Mutating a minibinder against a Rhodovulum imhoffii protein

The target is a polyketide cyclase/dehydrase/lipid transport protein from Rhodovulum imhoffii.

Target sequence: MVRMKFSTREDVEAPIDQVFAQISDFDALERKGRRWGATLQRTDTMPAPAKGMAWEIDFDYRGKRRSMASELLVYEPPSALTFFSRTGGLECRSEIELMALAPRRTRVAVQIDLSPKGMSARLFLQTLRLVKSNLNVRFKKGIARYARQIEQTARQ

Starting binder: DDDDDDDIKDILKLLEKILRSILAGNDDDMEKFKEELKRKVKSMGGPDSKKLLKQIDDMYDLMSVFAYFFKFVFDDSFFFFFQ

Predicted starting complex, target first:
């Protein structure tokens, strides 16, 4: 079975509670999705954030309507979030862990684990491996950029 | 003994080109390489060529979802949405 992992960490000059609040702002995530033309529909009935929150995510891309399902497996304020997502036989586990290094310094660790269920997803991951170094650079830059935004927002 | 290795390497190279084209937003190149890949698979023949073509279509759908998510989440425009 071919698996692929990405991981990175960033230190952020902000209190852990503020960092967690920004990362777990699901309403902001939904607004962002709608600005890009996606529909994010809750598929659970929970009144507050907790393990078991779930979304159906639909979007039009390259002439076809596409979908992904996502579920919150871990919600442990202020230190841990885990998402599990599925589309077309591809599974993605996204783990975000926070550690307070000082009152205004938080370490953010991100791990993404891609697993295939079926031959098409195995073929996809084999192809993705050919470009992994490029994706890894972009992944690390993206997380670093997001970390700087969290700091800026936290400064007031 | 390794007489099919070149065909597999050709297929993987074409899949890489398709993925890079999708990630770059180059629809013309993506369609070009996708058609080239389909021709390559058909030219190999055999009883399973139709099944392989179906698997390639499914994999293309995965590439499209991945590219959308990756660009949406991790490219330069991502941070504009944390206002």
């Amino acid at each position: 079975m071919v698996r692929m992992k990405f991981s990175t960490r960033e230190d952020v000059e902000a209190p852990i509670d503020q960092v967690f609040a920004q990362i777990s702002d699901f309403d902001a995530l939904e607004r962002k999705g709608r600005r890009w033309g996606a529909t994010l529909q809750r598929t659970d009935t929970m009144p507050a954030p907790a393990k078991g929150m779930a979304w159906e995510i639909d979007f039009d891309y390259r002439g076809k309507r596409r979908s992904m399902a996502s579920e919150l497996l871990v919600y442990e304020p202020p230190s841990a979030l885990t998402f599990f997502s599925r589309t077309g036989g591809l599974e993605c586990r996204s783990e975000i862990e926070l550690m307070a290094l000082a009152p205004r310094r938080t370490r953010v660790a991100v791990q993404i684990d891609l697993s295939p269920k079926g031959m098409s997803a195995r073929l996809f991951l084999q192809t993705l491996r050919l470009v992994k170094s490029n994706l890894n650079v972009r992944f690390k830059k993206g997380i670093a950029r997001y970390a700087r935004q969290i700091e800026q927002t936290a400064r007031q | 003994d390794d007489d099919d290795d070149d065909d597999i390497k050709d297929i993987l190279k074409l899949l890489e080109k398709i993925l890079r084209s999708i990630l770059a937003g180059n629809d013309d190149d993506m369609e070009k390489f996708k058609e080239e890949l389909k021709r390559k698979v058909k030219s190999m023949g055999g009883p399973d060529s139709k099944k392989l073509l179906k698997q390639i279509d499914d994999m293309y759908d995965l590439m499209s979802v991945f590219a959308y998510f990756f660009k949406f989440v991790f490219d330069d425009s991502f941070f504009f949405f944390f206002q």

All structures and binding effects here are computed predictions, not experimental findings.

In the binder's first helix, Leu15 rests on target Leu123 and Thr127, and Leu23 grazes target Leu135 and Arg138. Phe82, in the binder's tail, brushes target Lys32. So if I introduce L15N+L23G+F82H, does binding go down?

Prediction: yes, it drops, and the starting design remains the incumbent. The pose shifts, Asn15 hydrogen-bonds to target Thr127, and the other new residues find no lasting contact. That bond may be poor compensation for lost hydrophobic contact, though the mutations cannot be judged separately.

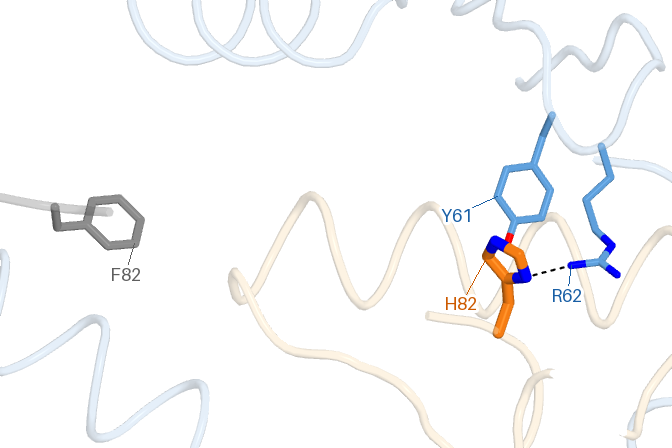
F82H near target Tyr61 and Arg62, with the old binder overlaid on the new pose; old side chains are gray, new ones orange and target residues blue. Here and below, any dashes link polar atoms that lie close in one sampled model; only those that persist from model to model count as bonds in the text.

Binder Glu16 lies against target Leu130. Which word fits the E16I variant's binding, stronger or weaker?

Prediction: weaker. Ile16 still meets target Leu130, while binder Arg20 leaves target Val131 and binder Met30 reaches target Arg62. Isoleucine would seem a natural partner for leucine, and the contacts do not clearly explain the loss.

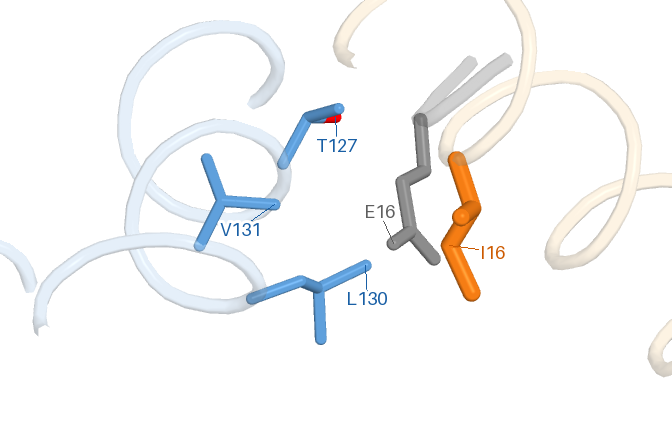
E16I with target Thr127, Leu130 and Val131.

Binder Arg20 leans on target Val131, while binder Ala67 and Phe82 just reach target Tyr61 and Lys32, respectively. Would you call R20V+A67K+F82T a gain or a loss?

Prediction: seemingly a loss. In a shifted pose, Val20 only skims target Val131 and Thr82 has no stable partner. Lys67 meets target Tyr61 but brings a positive charge near target Arg62, so repulsion may contribute.

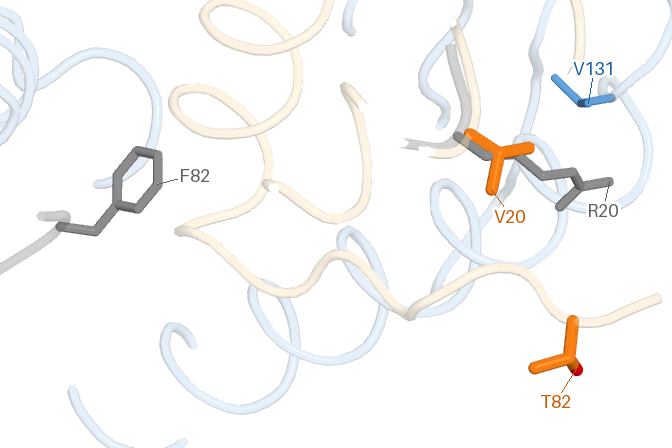
F82T and R20V with target Val131, the old binder overlaid on the new pose.

Ile56, in the binder's third helix, makes glancing contact with target Leu123. Does I56M affect binding?

Prediction: it seems to, as binding improves, and this variant becomes the incumbent. Met56 holds no lasting contact with the target, and binder Val65 and Phe72 lose some of theirs. The contacts do not explain the gain.

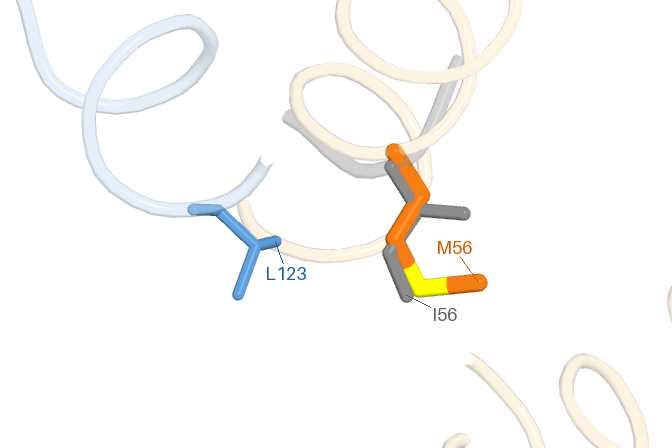
I56M with target Leu123.

The backbone of binder Ile22 hydrogen-bonds to Arg62 in a target loop. How would you characterise the effect of I22F?

Prediction: unfavourable, as binding suffers. Phe22 loses that bond, the pose shifts, and binder Phe70 leaves target Leu135 and Arg138. The bulkier ring may disturb how the helices sit.

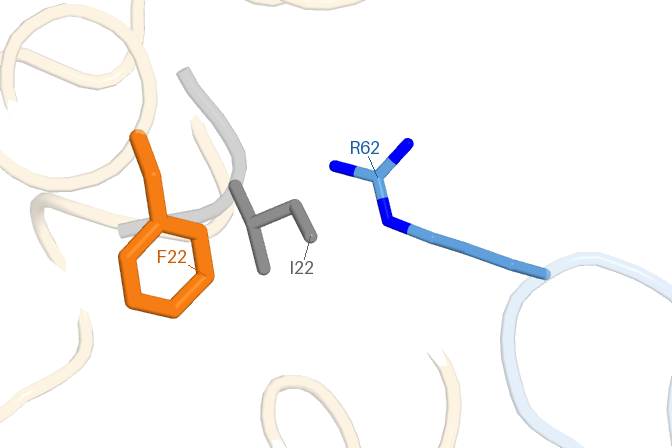
I22F with target Arg62.

Binder Arg20 touches target Val131, binder Met63 covers target Phe124 and Thr127, and binder Phe69 meets Phe59 and Met68 on the target's strands. Does R20A+M63Q+F69H hurt or help?

Prediction: it hurts badly. The complex cannot be modelled reliably, so no new contacts can be read. Making two hydrophobic contact residues polar is a plausible cause, but neither change is isolated.

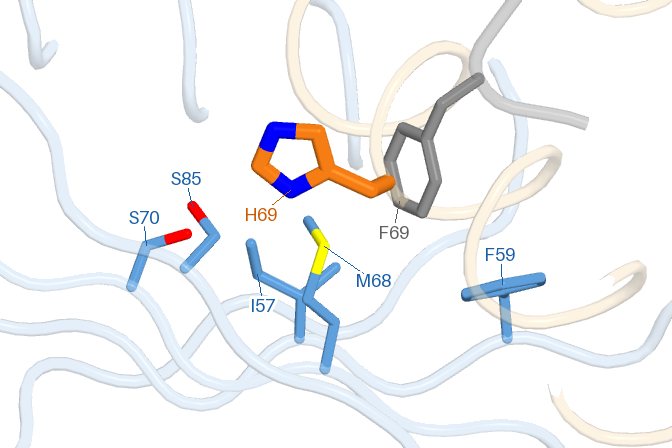
F69H with target Ile57, Phe59, Met68, Ser70 and Ser85, the variant overlaid on the earlier design's pose.

Binder Phe69 sits against target Phe59 and Met68, binder Lys71 has no regular partner, and binder Phe80 reaches target Ile96 and Val110. If I introduce F69L+K71I+F80V, does binding go down?

Prediction: yes, it falls. Leu69 keeps only target Met68, Ile71 grazes target Arg138, and Val80 loses its hold. The smaller side chains probably cover less hydrophobic surface than the rings did.

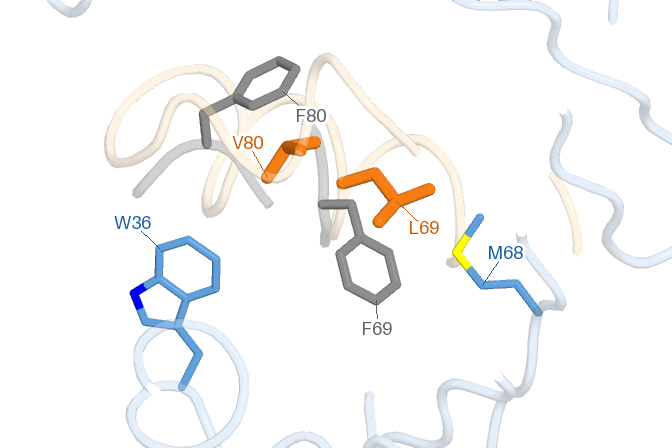
F80V and F69L with target Trp36 and Met68, the old binder overlaid on the new pose.

Binder Leu62 nestles among target Thr87, Gly88, Leu90, Ala121 and Phe124. Binder Phe69 meets target Phe59 and Met68, and binder Phe70 meets target Leu135 and Arg138. Is binding stronger or weaker with L62V+F69T+F70N?

Prediction: much weaker. Val62 loses target Thr87 and Ala121, Thr69 has no lasting contact, and Asn70 only brushes target Arg138. Shrinking these residues together likely strips away much of the hydrophobic core.

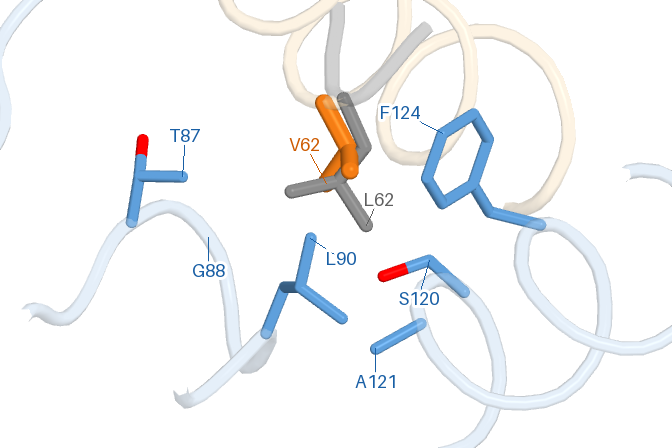
L62V with target Thr87, Gly88, Leu90, Ser120, Ala121 and Phe124.

Binder Phe66 lies among target Phe124, Leu128 and Leu135, and binder Ala67 skims target Tyr61. Binder Phe74 contacts target Arg138, Phe139 and Ile143, with a backbone hydrogen bond to target Arg145. Is F66Y+A67I+F74M a gain or a loss, in your view?

Prediction: seemingly a heavy loss. Tyr66 trades the target's leucines 128 and 135 for Met68, Thr87 and Leu90, hydrogen-bonding to the last one's backbone. Ile67 grazes target Leu128, and Met74 loses target Ile143. The displaced ring at 66 is a suspect, though this step cannot single it out.

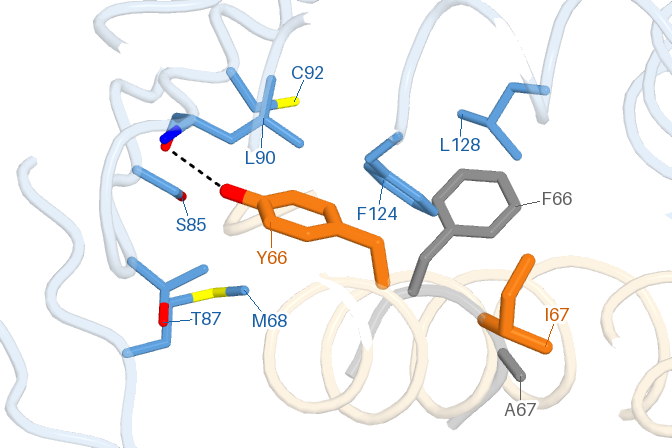
F66Y and A67I with target Met68, Ser85, Thr87, Leu90, Cys92, Phe124 and Leu128.

Binder Arg20 touches target Val131, binder Asp61 forms salt bridges with target Lys64 and Arg66, and binder Phe81 brushes target Leu29 and Phe83. Does R20Y+D61V+F81W affect binding?

Prediction: it doesn't appear to, and the incumbent stays. The pose shifts, with Tyr20 keeping target Val131 and hydrogen-bonding to target Asn134. Val61 rests against target Arg66, and Trp81 against target Arg138. These contacts may offset the lost salt bridges.

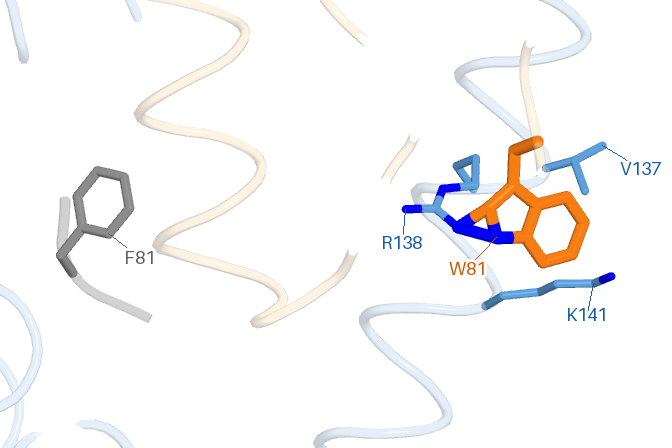
F81W with target Val137, Arg138 and Lys141, the old binder overlaid on the new pose.

Binder Val65 touches target Phe59 and Arg66. Binder Phe74 lies along target Arg138, Phe139 and Ile143, and binder Phe78 meets target Lys32, Gly33 and Trp36. What is the effect of V65D+F74I+F78K?

Prediction: favourable, as binding improves, giving a new incumbent. Asp65 forms a salt bridge with target Arg66 and a hydrogen bond with target Thr87. Ile74 retains target Arg138 and Phe139, while Lys78 has no fixed partner. The well-matched acid is an attractive explanation, but the credit belongs to the set.

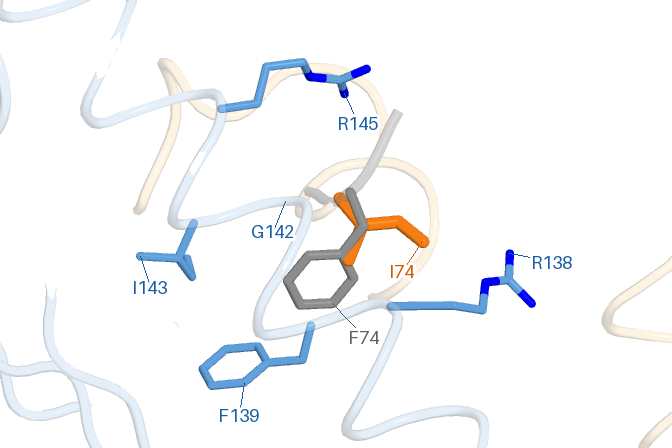
F74I with target Arg138, Phe139, Gly142, Ile143 and Arg145.

The backbone of binder Gln55 hydrogen-bonds to target Ser120, which binder Asp58 just touches. Binder Met59 rests on target Leu123 and Phe124. Does Q55I+D58G+M59A hurt or help?

Prediction: it helps, and all three mutations join the incumbent. Ile55 keeps the backbone bond and settles against target Met119, Ser120 and Leu123. Gly58 and Ala59 retain their predecessors' partners, and binder Leu62 regains target Gly88 and Leu90. Added hydrophobic contact beside smaller neighbours may let the helix fit more closely.

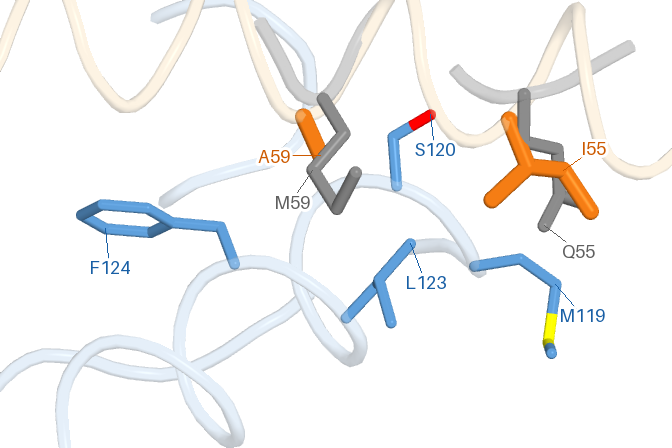
Q55I and M59A with target Met119, Ser120, Leu123 and Phe124.

Binder Leu19 lies on target Thr127 and Leu128, binder Phe72 meets target Trp36, and binder Phe82 is unengaged. If I introduce L19Y+F72H+F82N, does binding go down?

Prediction: yes, it drops. Tyr19 exchanges target Thr127 for Val131, His72 stays on target Trp36, and Asn82 remains free. Binder Arg20 loses target Val131 and binder Phe66 loses target Leu135, so the larger residue at 19 may be crowding its neighbours.

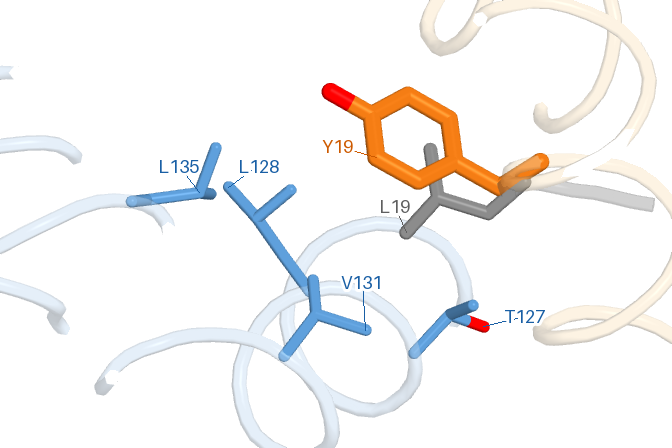
L19Y with target Thr127, Leu128, Val131 and Leu135.

Binder Phe66 still sits among target Phe124, Leu128 and Leu135. With F66Y alone, is binding stronger or weaker?

Prediction: far weaker. The ring again leaves both leucines for target Thr87 and Leu90, while keeping target Phe124. One added hydroxyl is enough for a large predicted loss, probably because it suits the hydrophobic pocket poorly and forces the ring elsewhere.

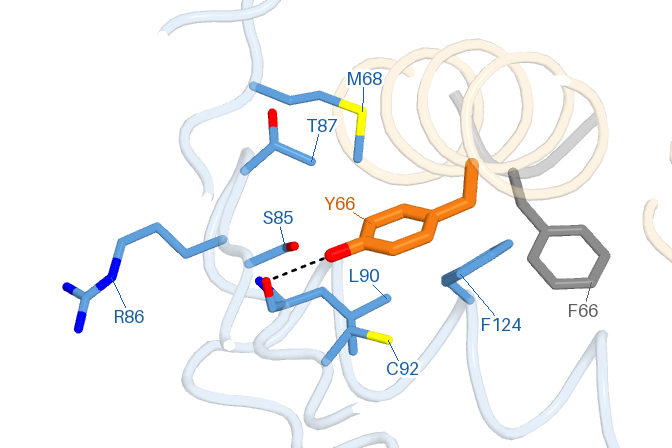
F66Y with target Met68, Ser85, Arg86, Thr87, Leu90, Cys92 and Phe124.

Binder Phe72 leans against target Trp36. Would you count F72V as a gain or a loss?

Prediction: seemingly neither, a wash, so the incumbent stands. Val72 still reaches target Trp36, suggesting that this contact needs no aromatic ring.

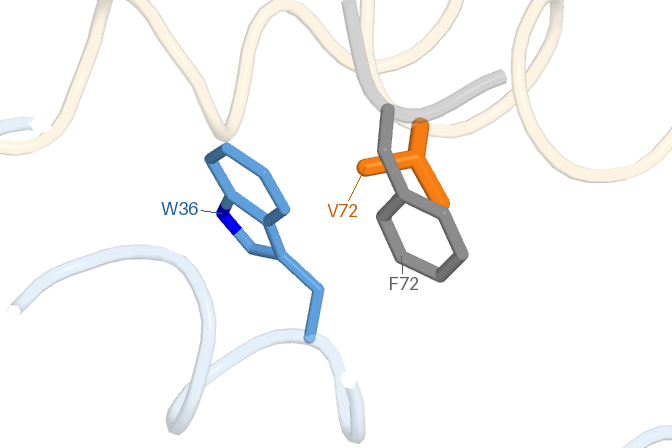
F72V with target Trp36.

Binder Phe82 has no lasting contact with the target. Does F82L affect binding?

Prediction: it doesn't appear to, and the mutation is not kept. Leu82 is equally unengaged, so this tail position probably contributes little.

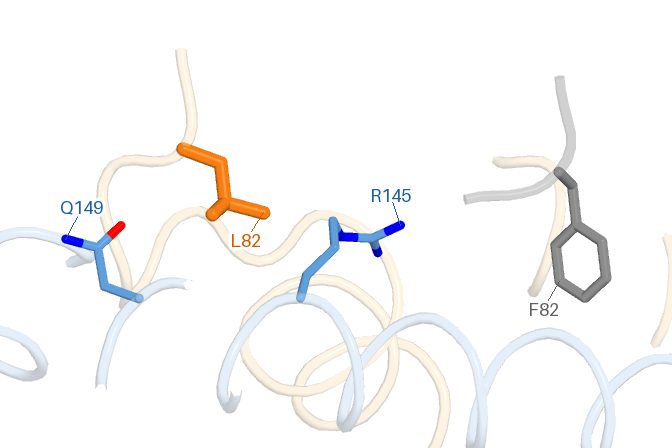
F82L with target Arg145 and Gln149, the old binder overlaid on the new pose.

Binder Asp76, also in the tail, skims target Lys32 and Trp36. How would you characterise D76E?

Prediction: neutral, with binding about the same and the incumbent unchanged. Glu76 grazes target Arg145 instead, apparently swapping one marginal contact for another.

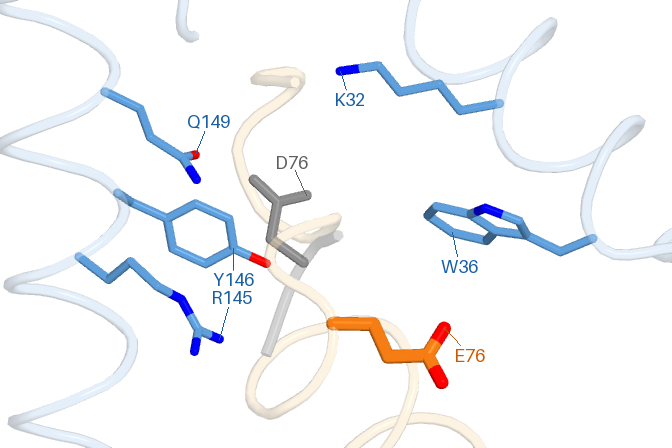
D76E with target Lys32, Trp36, Arg145, Tyr146 and Gln149.

The best design therefore carries Q55I+I56M+D58G+M59A+V65D+F74I+F78K. It is predicted to bind far better than the start, with a confidently modelled interface.

Final binder: DDDDDDDIKDILKLLEKILRSILAGNDDDMEKFKEELKRKVKSMGGPDSKKLLKIMDGAYDLMSDFAYFFKFVIDDSKFFFFQ

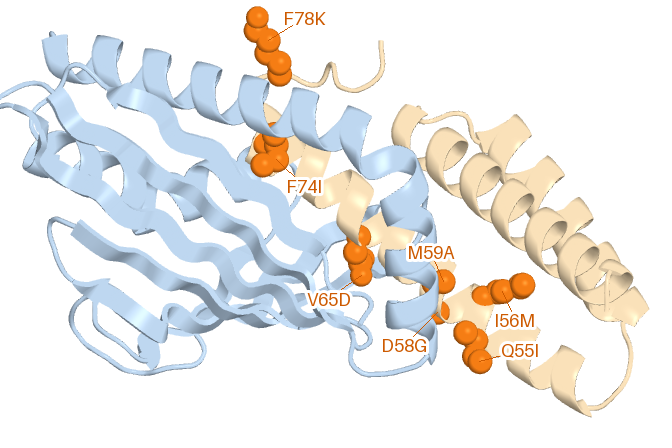
The final complex, with the target pale blue, the binder pale orange and side chains that differ from the start shown as orange spheres.

What does this target want? The predictions favour a hydrophobic face on the binder's third helix. The clearest preference is binder Phe66 among target Phe124, Leu128 and Leu135. Around it, binder Leu62, Met63, Phe69 and Phe70 fill out the core, while binder Leu15 and Leu19 cover the target helix around Thr127. The evidence for these six comes from combined mutations, as does the support for hydrophobic Ile55 with small residues at binder positions 58 and 59.

Beside that core, the predictions favour acids facing the target's basic residues: binder Asp65 with Arg66, Asp61 with Lys64 and Arg66, Asp27 with Arg62, and Asp75 with Arg138. Asp61, however, can be replaced alongside other changes without a predicted net loss. Binder positions 72, 76 and 82 tolerate the single substitutions tried.

The predictions argue against tyrosine at binder position 66, phenylalanine at 22 and isoleucine at 16. More tentatively, they also disfavour smaller or polar residues in the core, extra bulk at binder position 19, and a positive charge near target Arg62.